# Mutations in a minibinder against a Rhodococcus GntR family regulator

The target is a GntR family transcriptional regulator from Rhodococcus.

Target sequence: MTPGEVTRILGERIAAGEYSIGEKLPTLEELQDAFFAGKSTAVARVAYAPLIDCGMVQVRQGRYGGHFVVSTQPIPKSPNEFAGISGGLARLVGALAQVTDRTFYGVEFQDTVSGERFGRSFHATVIGACEFSSTMLMALGEKQGYADKAASAAAFDLPAPDESDGKYTVRIYEQQLFSERS

Starting minibinder sequence: MKYIVAIGYYTDKNGKEKPFGIGILNLETGDVFIQELNSKDEKLKEIMLEVSVEFIKKILKKKKKTLEEYIKELENDPDVELILVKVDKIED

Backbone model:
């Protein structure tokens, strides 16, 4: 069989649910034995390449590594297309399938003492981002007055509250998310 | 089907599955919420997860539940496509 034919067979099996998300796919040697008798494992690698490129398969390194199903459908190419977005988050975005070509409001928190940034999220509207920001700050232990002011300042370019009133701050920014087409 | 819900997991050094992110898309309105849950502080992760689940429940108009109970409910909801994404590494 050609590598392209094997790619199609594996892609159809993944899409049909014969492999669960997170399941390990055949090794290069197992794929070679099954479909590419008398050829090198390089041919099996060529068969996996399109599934990796479309985001259905992920290569993991190390002793327990290999080829793993990460989506039953083609998704946007890996996180390199989402500047500043972690690989896991970019795959999650791709799994949602229909967030392409849209501007979102990103929310990010910062510990004012350590400077550590965390808790990044994306929202369809600035009002939703603002509500989420205030809710998260209160859950982190901030008083409602501070939380509301900090979220509003981030969302609507208003004066920020005094730093003495809170341990955490928030910023809201515009972020465009993309997926790979065709 | 009206919603897509996606939950991302990784396996920690002890072999336990932990969430790294959660998201929802309302297919009818285009409303969306996506939350990264990556933090070295497990207490912060629990807070972020709890708030995120509550925000997703508002979009789904569902009652408050734990994440585990919520996943079971979503698996049985004909209006929801639940997608689980597993990775080994979740940081740049």
């Amino acid at each position: 069989m050609t590598p392209g034919e094997v790619t199609r067979i594996l892609g159809e099996r993944i899409a049909a649910g014969e492999y669960s998300i997170g399941e390990k796919l055949p090794t290069l040697e197992e794929l070679q034995d099954a479909f590419f008798a008398g050829k090198s494992t390089a041919v099996a690698r060529v068969a996996y390449a399109p599934l990796i490129d479309c985001g259905m398969v992920q290569v993991r390194q190390g002793r327990y590594g290999g080829h793993f199903v990460v989506s039953t459908q083609p998704i946007p190419k890996s996180p390199n297309e989402f500047a500043g977005i972690s690989g896991g988050l970019a795959r999650l975005v791709g799994a949602l399938a229909q967030v392409t070509d849209r501007t979102f409001y990103g929310v990010e928190f910062q510990d004012t003492v350590s400077g550590e940034r965390f808790g990044r999220s994306f929202h369809a509207t600035v009002i939703g981002a603002c509500e989420f920001s205030s809710t998260m700050l209160m859950a982190l232990g901030e008083k409602q007055g501070y939380a509301d002011k900090a979220a509003s300042a981030a969302a609507f370019d208003l004066p920020a509250p005094d730093e003495s009133d809170g341990k955490y701050t928030v910023r809201i920014y515009e972020q465009q998310l993309f997926s790979e087409r065709s | 089907m009206k919603y897509i819900v996606a939950i991302g997991y990784y396996t920690d050094k002890n072999g336990k599955e932990k969430p790294f992110g959660i998201g929802i898309l309302n297919l009818e309105t285009g409303d969306v919420f996506i939350q990264e849950l990556n933090s070295k502080d497990e207490k912060l992760k629990e807070i972020m997860l709890e708030v995120s689940v509550e925000f997703i429940k508002k979009i789904l108009k569902k009652k408050k539940k734990t994440l585990e109970e919520y996943i079971k409910e979503l698996e049985n909801d004909p209006d929801v496509e639940l997608i689980l994404v597993k990775v080994d590494k979740i940081e740049d």

However plausible, the structures and binding effects described here are computed rather than measured.

## Val32 to Phe and Glu36 to Asp

In predicted binding, the variant carrying Val32 to Phe and Glu36 to Asp improves on the starting design. Both positions lie on the binder's third strand, which forms backbone hydrogen bonds with the target. Val32 touches target Phe104 and Ala124, while the larger phenylalanine also reaches Phe122 and His123. Asp36 keeps the contacts with target Leu89 and Arg120 but loses the salt bridge to the latter.

Fuller aromatic packing may explain the gain, although the pose shifts and neither mutation is tested alone. Both are carried forward into the reference, the best design so far.

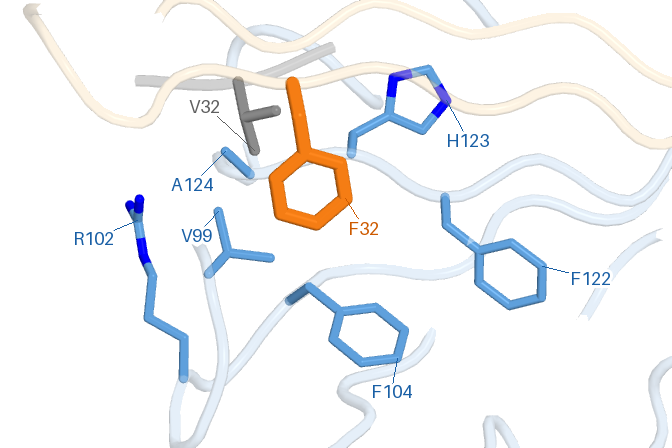
Val32 to Phe near target Phe104, Phe122, His123 and Ala124, with the old side chain gray, the new one orange and the target residues blue. The close-ups each come from a single predicted structure, whose polar contacts are dashed; the description keeps to bonds found in a majority of the models.

## Phe32 to Gln and Val85 to Ser

When it comes to Phe32 to Gln with Val85 to Ser, predicted binding gets worse. Gln32 retains packing with target Phe104 and the backbone bond to Ala124, but gives up the ring's other contacts. On the binder's fourth strand, Val85 rests against target Arg91 and Leu92, whereas serine only grazes Arg91. Both mutations exchange a hydrophobic side chain for a smaller polar one, so either could be responsible. Neither is kept.

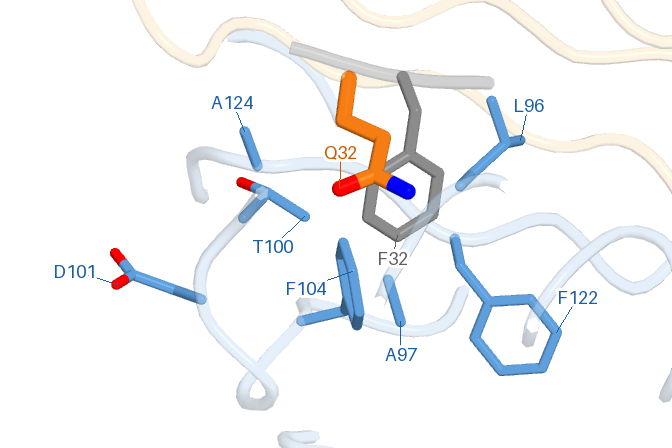
Phe32 to Gln among target residues including Phe104, Phe122 and Ala124.

## Pro78 to Glu

Introducing Pro78 to Glu is expected to leave binding essentially intact. Neither residue makes a lasting contact with the target from this binder loop, so the added charge presumably has little to act on. The reference stands.

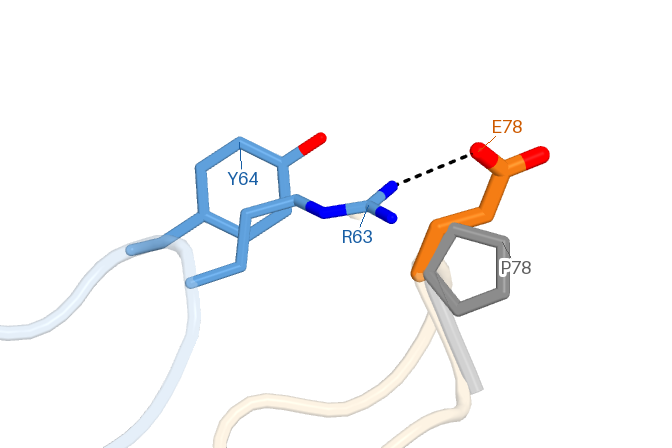
Pro78 to Glu with target Arg63 and Tyr64, the old binder superimposed on the new pose.

## Ala6 to Gln and Asp36 to Glu

Put simply, with Ala6 to Gln and Asp36 to Glu the binder is predicted to hold the target much as before. On its first strand, Ala6 touches target Leu96; glutamine instead lies against Leu89, Arg91 and Leu92 and hydrogen bonds to the backbone of Gly88, Arg91 and Leu92. Binder Glu36 recovers the salt bridge to target Arg120 and exchanges contact with Leu89 for Ile85.

The pose also moves, and binder Ile34 loses its packing with target Phe122. That loss, or the cost of burying a polar amide, may offset the new bonds. Neither mutation is retained.

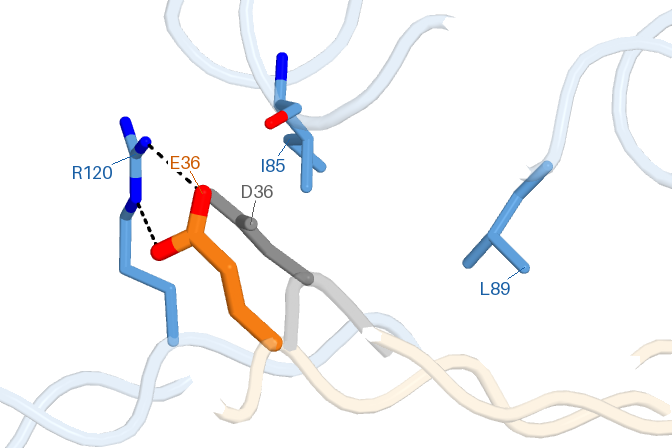
Asp36 to Glu beside target Ile85, Leu89 and Arg120.

## Gly21 to Ser and Glu75 to Asp

Gly21 to Ser with Glu75 to Asp registers as having little effect on predicted affinity. Gly21, on the binder's second strand, only brushes target Leu92. In a shifted pose, serine meets target Ile85, and binder Ala6 gains contact with target Leu89. Position 75, on the binder's second helix, has no stable partner with either acid. The added packing appears to count for little, and the reference is unchanged.

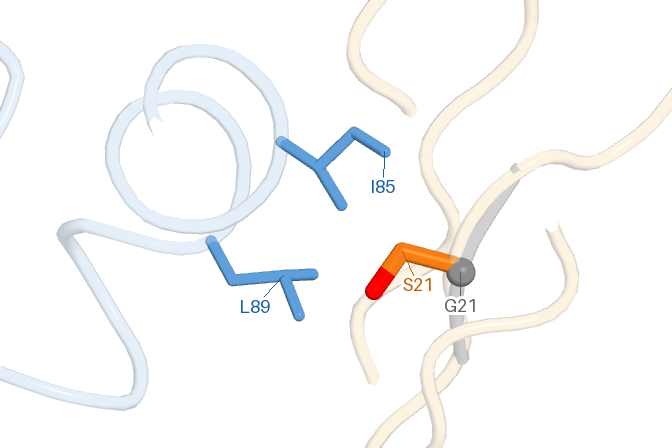
Gly21 to Ser with target Ile85 and Leu89, the old binder overlaid on the new pose.

## Ile4 to Val and Lys86 to Arg

For the variant with Ile4 to Val and Lys86 to Arg, computed affinity is similar to that of the reference. Valine still reaches target Leu96 from the binder's first strand, suggesting that isoleucine's extra carbon is dispensable. Lys86, on the fourth strand, skims target Gln58 and Arg91, while arginine finds no consistent contact. Binder Met48 gains packing with target Gly119, to no evident benefit. Both mutations are set aside.

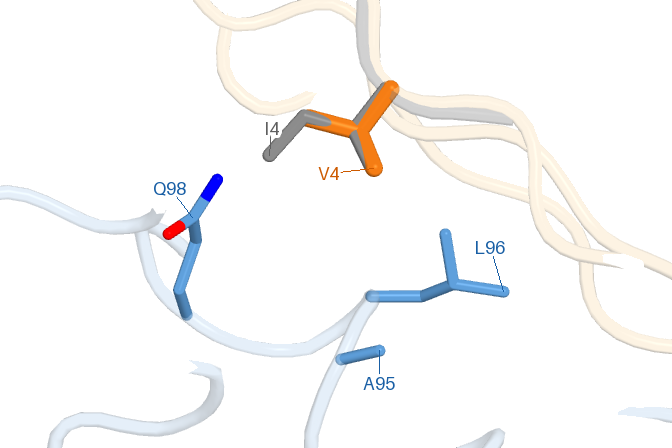
Ile4 to Val with target Ala95, Leu96 and Gln98, the old binder superimposed on the new pose.

## Phe33 to Tyr and Gln35 to Asn

In predicted binding, the variant with Phe33 to Tyr and Gln35 to Asn is severely impaired. On the reference's third strand, Phe33 lies against target His123 and Phe132. Gln35 touches target Ser121 and Phe132 and hydrogen bonds to the backbone of Gly119 and Arg120.

The variant cannot be placed reliably on the target, so its contacts are unknown. Tyrosine's hydroxyl may fit poorly, or the shorter asparagine may fail to reach the backbone, but the trial cannot separate these possibilities. The pair is discarded.

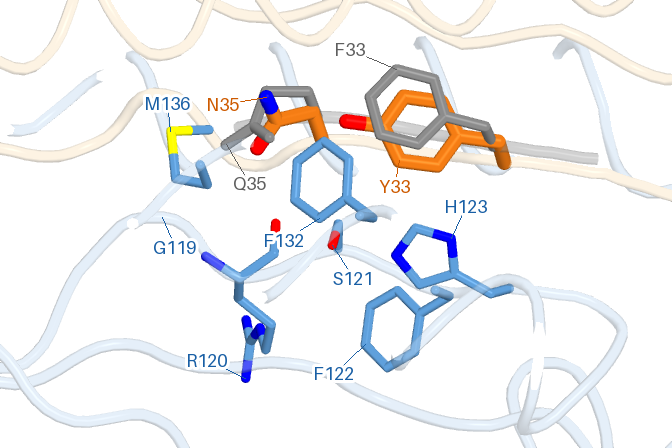
Phe33 to Tyr and Gln35 to Asn with target residues including Gly119, Arg120, His123 and Phe132.

## Lys86 to Gln

When it comes to Lys86 to Gln, predicted binding stays about where it was. The neutral amide gives up lysine's glancing contacts with target Gln58 and Arg91, which suggests that they contribute little. The reference keeps lysine.

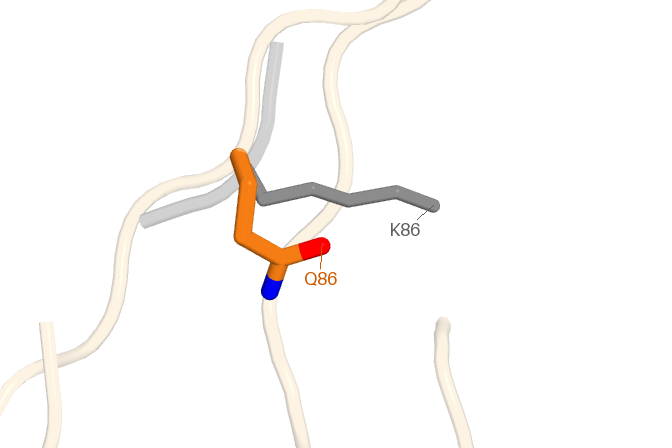
Lys86 to Gln, with the old binder overlaid on the new pose and no target residue near enough to draw.

## Met48 to Pro

Introducing Met48 to Pro is predicted to leave binding roughly intact. Met48, on the binder's first helix, contacts target Met136, and proline touches both Met136 and Gly119. Elsewhere, binder Asp41 approaches the like charge of target Glu116, and binder Ile34 loses its packing with target Phe122. Proline usually strains a helix, yet no clear penalty appears here. Methionine stays in the reference.

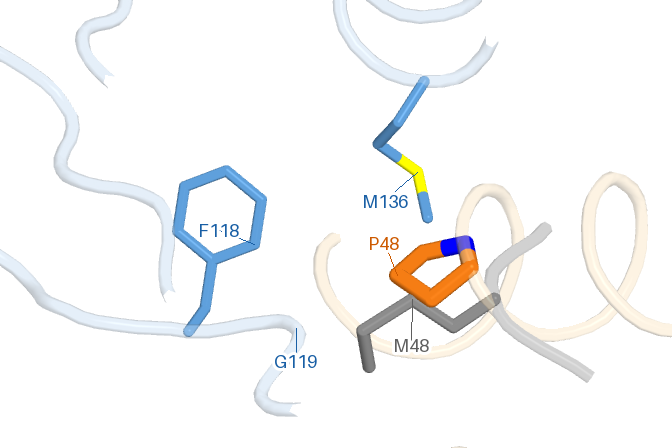
Met48 to Pro beside target Phe118, Gly119 and Met136.

## Phe55 to Lys

Put simply, Phe55 to Lys is predicted to make the binder hold the target more tightly. Phe55, also on the first helix, sits against target Glu131 and Phe132, while lysine retains only Phe132, so the contacts do not explain the gain. A positive charge may suit the neighbourhood of the acidic Glu131, although no salt bridge is seen. Lys55 joins the reference.

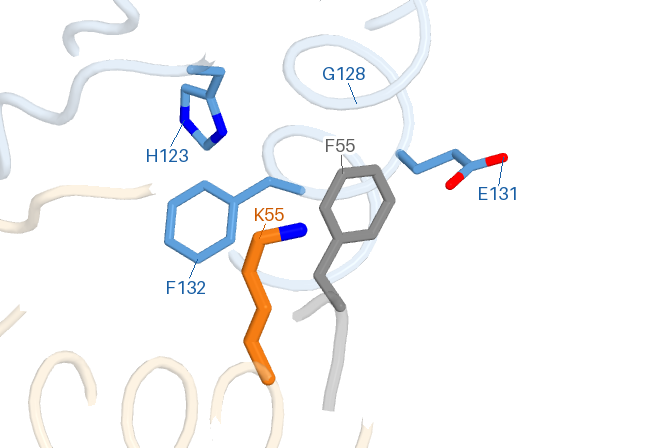
Phe55 to Lys with target His123, Gly128, Glu131 and Phe132.

## Val85 to Ile and Lys86 to Arg

Val85 to Ile with Lys86 to Arg registers as roughly neutral for computed affinity. In the current reference, Val85 only grazes target Gly88 and Arg91, whereas the larger isoleucine settles against Arg91 and Leu92. Arg86 brushes target Arg91, where lysine has no lasting contact. Binder Ala6 meanwhile loses target Leu92, perhaps cancelling any benefit. The pair is not adopted.

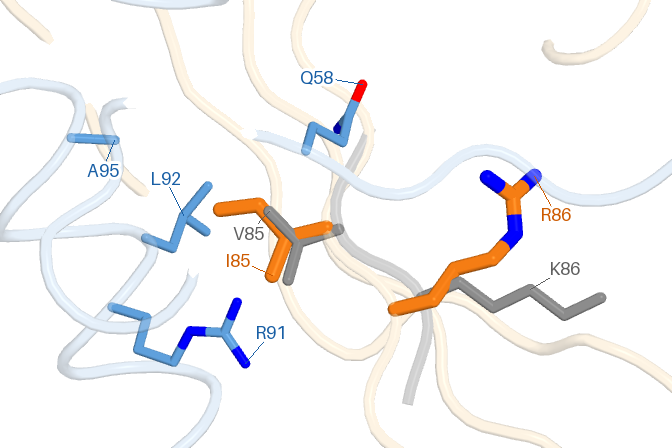
Val85 to Ile and Lys86 to Arg with target Gln58, Arg91, Leu92 and Ala95, the old binder superimposed on the new pose.

## Met48 to Pro and Lys86 to Arg

For the variant with Met48 to Pro and Lys86 to Arg, predicted affinity is far lower than that of the reference. Beforehand, Met48 rests on target Gly119 and Met136, and Lys86 has no stable partner; afterwards, no dependable pose emerges. Since Arg86 appears in two neutral variants, proline is the likelier cause, despite being tolerated earlier. Neither mutation is kept.

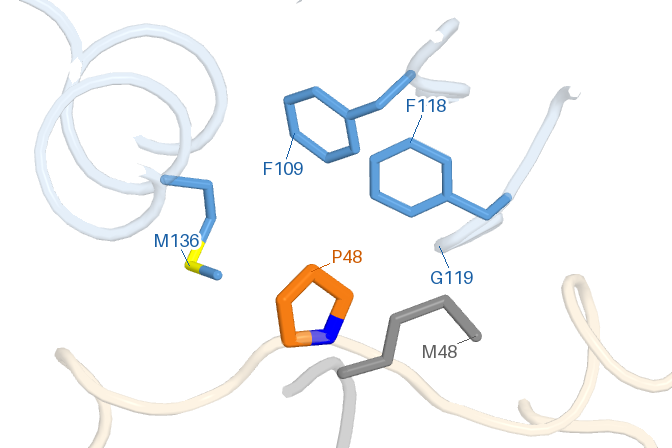
Met48 to Pro with target Phe109, Phe118, Gly119 and Met136.

## Met48 to Pro in the Lys55 background

In predicted binding, the variant with Met48 to Pro alone is greatly impaired. Methionine's contacts with target Gly119 and Met136 again give way to an uncertain pose, so proline is sufficient for the loss and is rejected.

This variant differs from the tolerated proline design only in having Lys55 in place of Phe55, on the same binder helix. Proline lacks the backbone amide hydrogen used in helical bonding, and Phe55 may help to hold a weakened helix in place where lysine cannot.

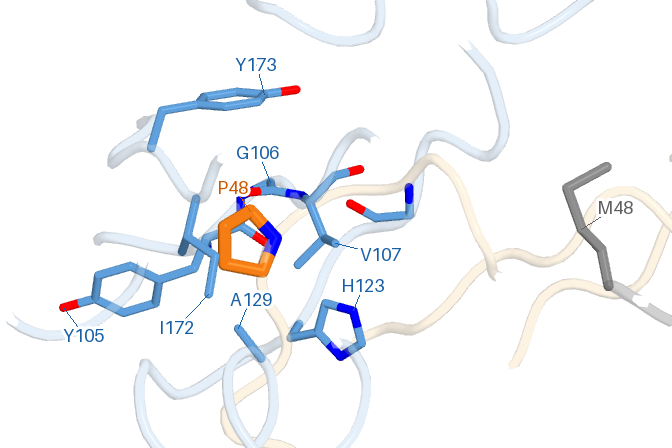
The Met48 to Pro variant laid onto the earlier design's pose, with target residues including Tyr105, Val107, Ser121 and His123.

## Lys64 to Ser and Val85 to Ile

When it comes to Lys64 to Ser with Val85 to Ile, predicted binding gets better. Position 64, in a binder loop, has no persistent target contact before or after. Ile85 again replaces light touches on target Gly88 and Arg91 with packing against Arg91 and Leu92, and binder Gln35 gains contact with target Phe132.

Closer hydrophobic packing is a plausible cause, but Ile85 brings no gain when paired with Arg86, and Ser64 could act indirectly. Neither mutation can take sole credit, and both enter the reference.

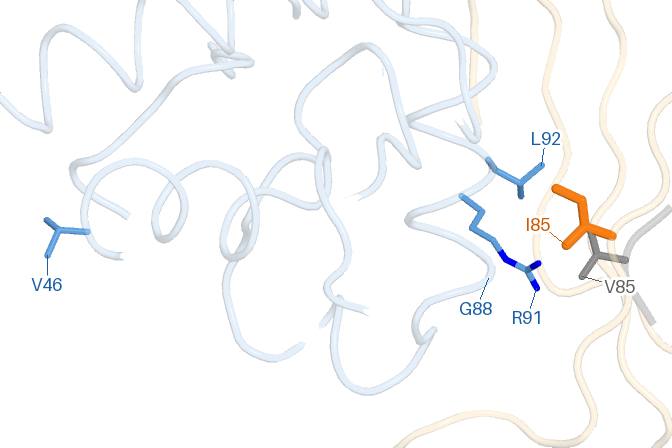
Val85 to Ile with target Val46, Gly88, Arg91 and Leu92.

## Ile22 to Leu and Asp92 to Asn

Introducing Ile22 to Leu and Asp92 to Asn is expected to leave binding much as it is. On the binder's second strand, either isomer at position 22 scarcely reaches target Leu92. At the binder's C terminus, asparagine brushes target Ser86, where aspartate has no regular partner. Binder Asp36 gains a salt bridge with target Arg120 while binder Phe20 loses target Leu89, changes that may balance. The reference stands.

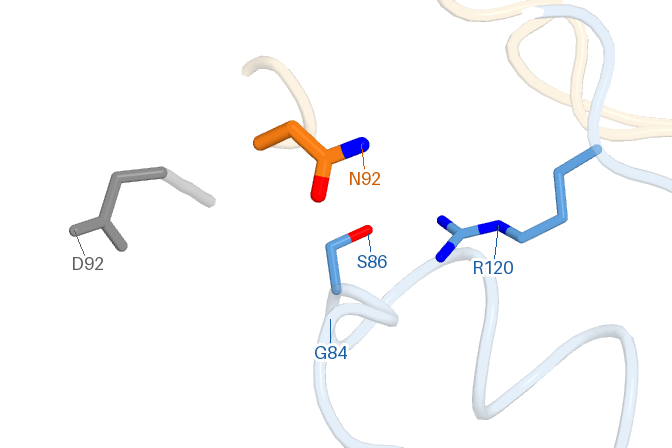
Asp92 to Asn with target Gly84, Ser86 and Arg120, the old binder overlaid on the new pose.

## Ile24 to Met and Asp31 to Ser

Put simply, with Ile24 to Met and Asp31 to Ser the modelled binder holds the target about as tightly as before. Position 24, on its second strand, remains in slight contact with target Leu96, as does position 31, on the third, with target Ala124. Both seem peripheral, and new packing between binder Gln35 and target Ser121 brings no clear advantage. Neither mutation is retained.

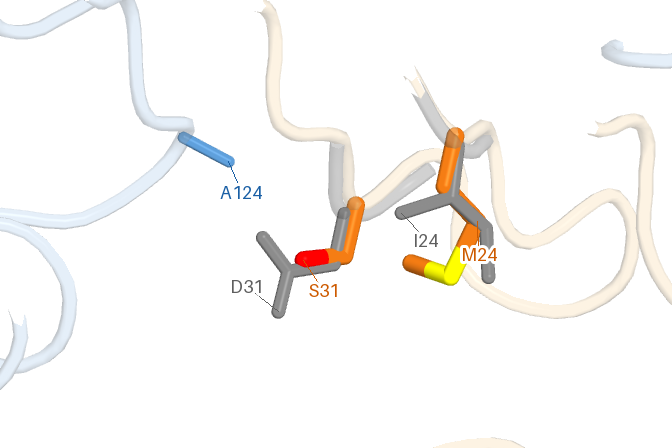
Ile24 to Met and Asp31 to Ser with target Ala124.

## The resulting design and the target's preferences

The best design overall combines Val32 to Phe, Glu36 to Asp, Phe55 to Lys, Lys64 to Ser and Val85 to Ile. Its predicted binding is far better than that of the starting design, and its interface is modelled with confidence.

Final sequence: MKYIVAIGYYTDKNGKEKPFGIGILNLETGDFFIQDLNSKDEKLKEIMLEVSVEKIKKILKKKSKTLEEYIKELENDPDVELILIKVDKIED

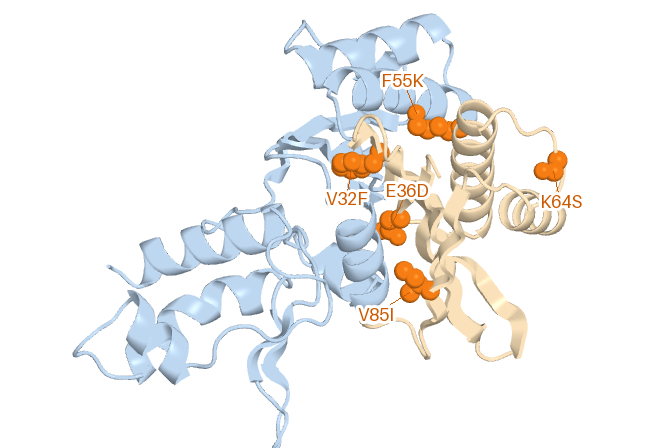
The whole final complex, with the target pale blue, the binder pale orange and the side chains that differ from the start as orange spheres.

The predictions favor a binder strand whose positions 32, 34 and 36 form backbone hydrogen bonds with target Ala124, Phe122 and Arg120, respectively. Its preferred side chains are phenylalanines at 32 and 33, a hydrophobic isoleucine at 34 and a glutamine at 35 that reaches the target backbone. Either acid appears acceptable at 36, with or without a salt bridge.

On one side, binder Ile4, Ala6, Phe20, Leu25 and Ile85 provide hydrophobic cover for the target stretch from Gly88 to Val99. On the other, binder Leu44, Ile47, Met48 and Val51 present a nonpolar helical face to target Phe118, Phe132, Met136 and Leu140, with lysine preferred to phenylalanine at binder position 55. Several of these positions are never varied, so their roles rest on modelled contacts alone.

The predictions disfavor polar replacements at 32 and 85 together, Tyr33 combined with Asn35, and Pro48 in a helix carrying Lys55. Mutations at the fringe of the interface mostly leave predicted binding unchanged.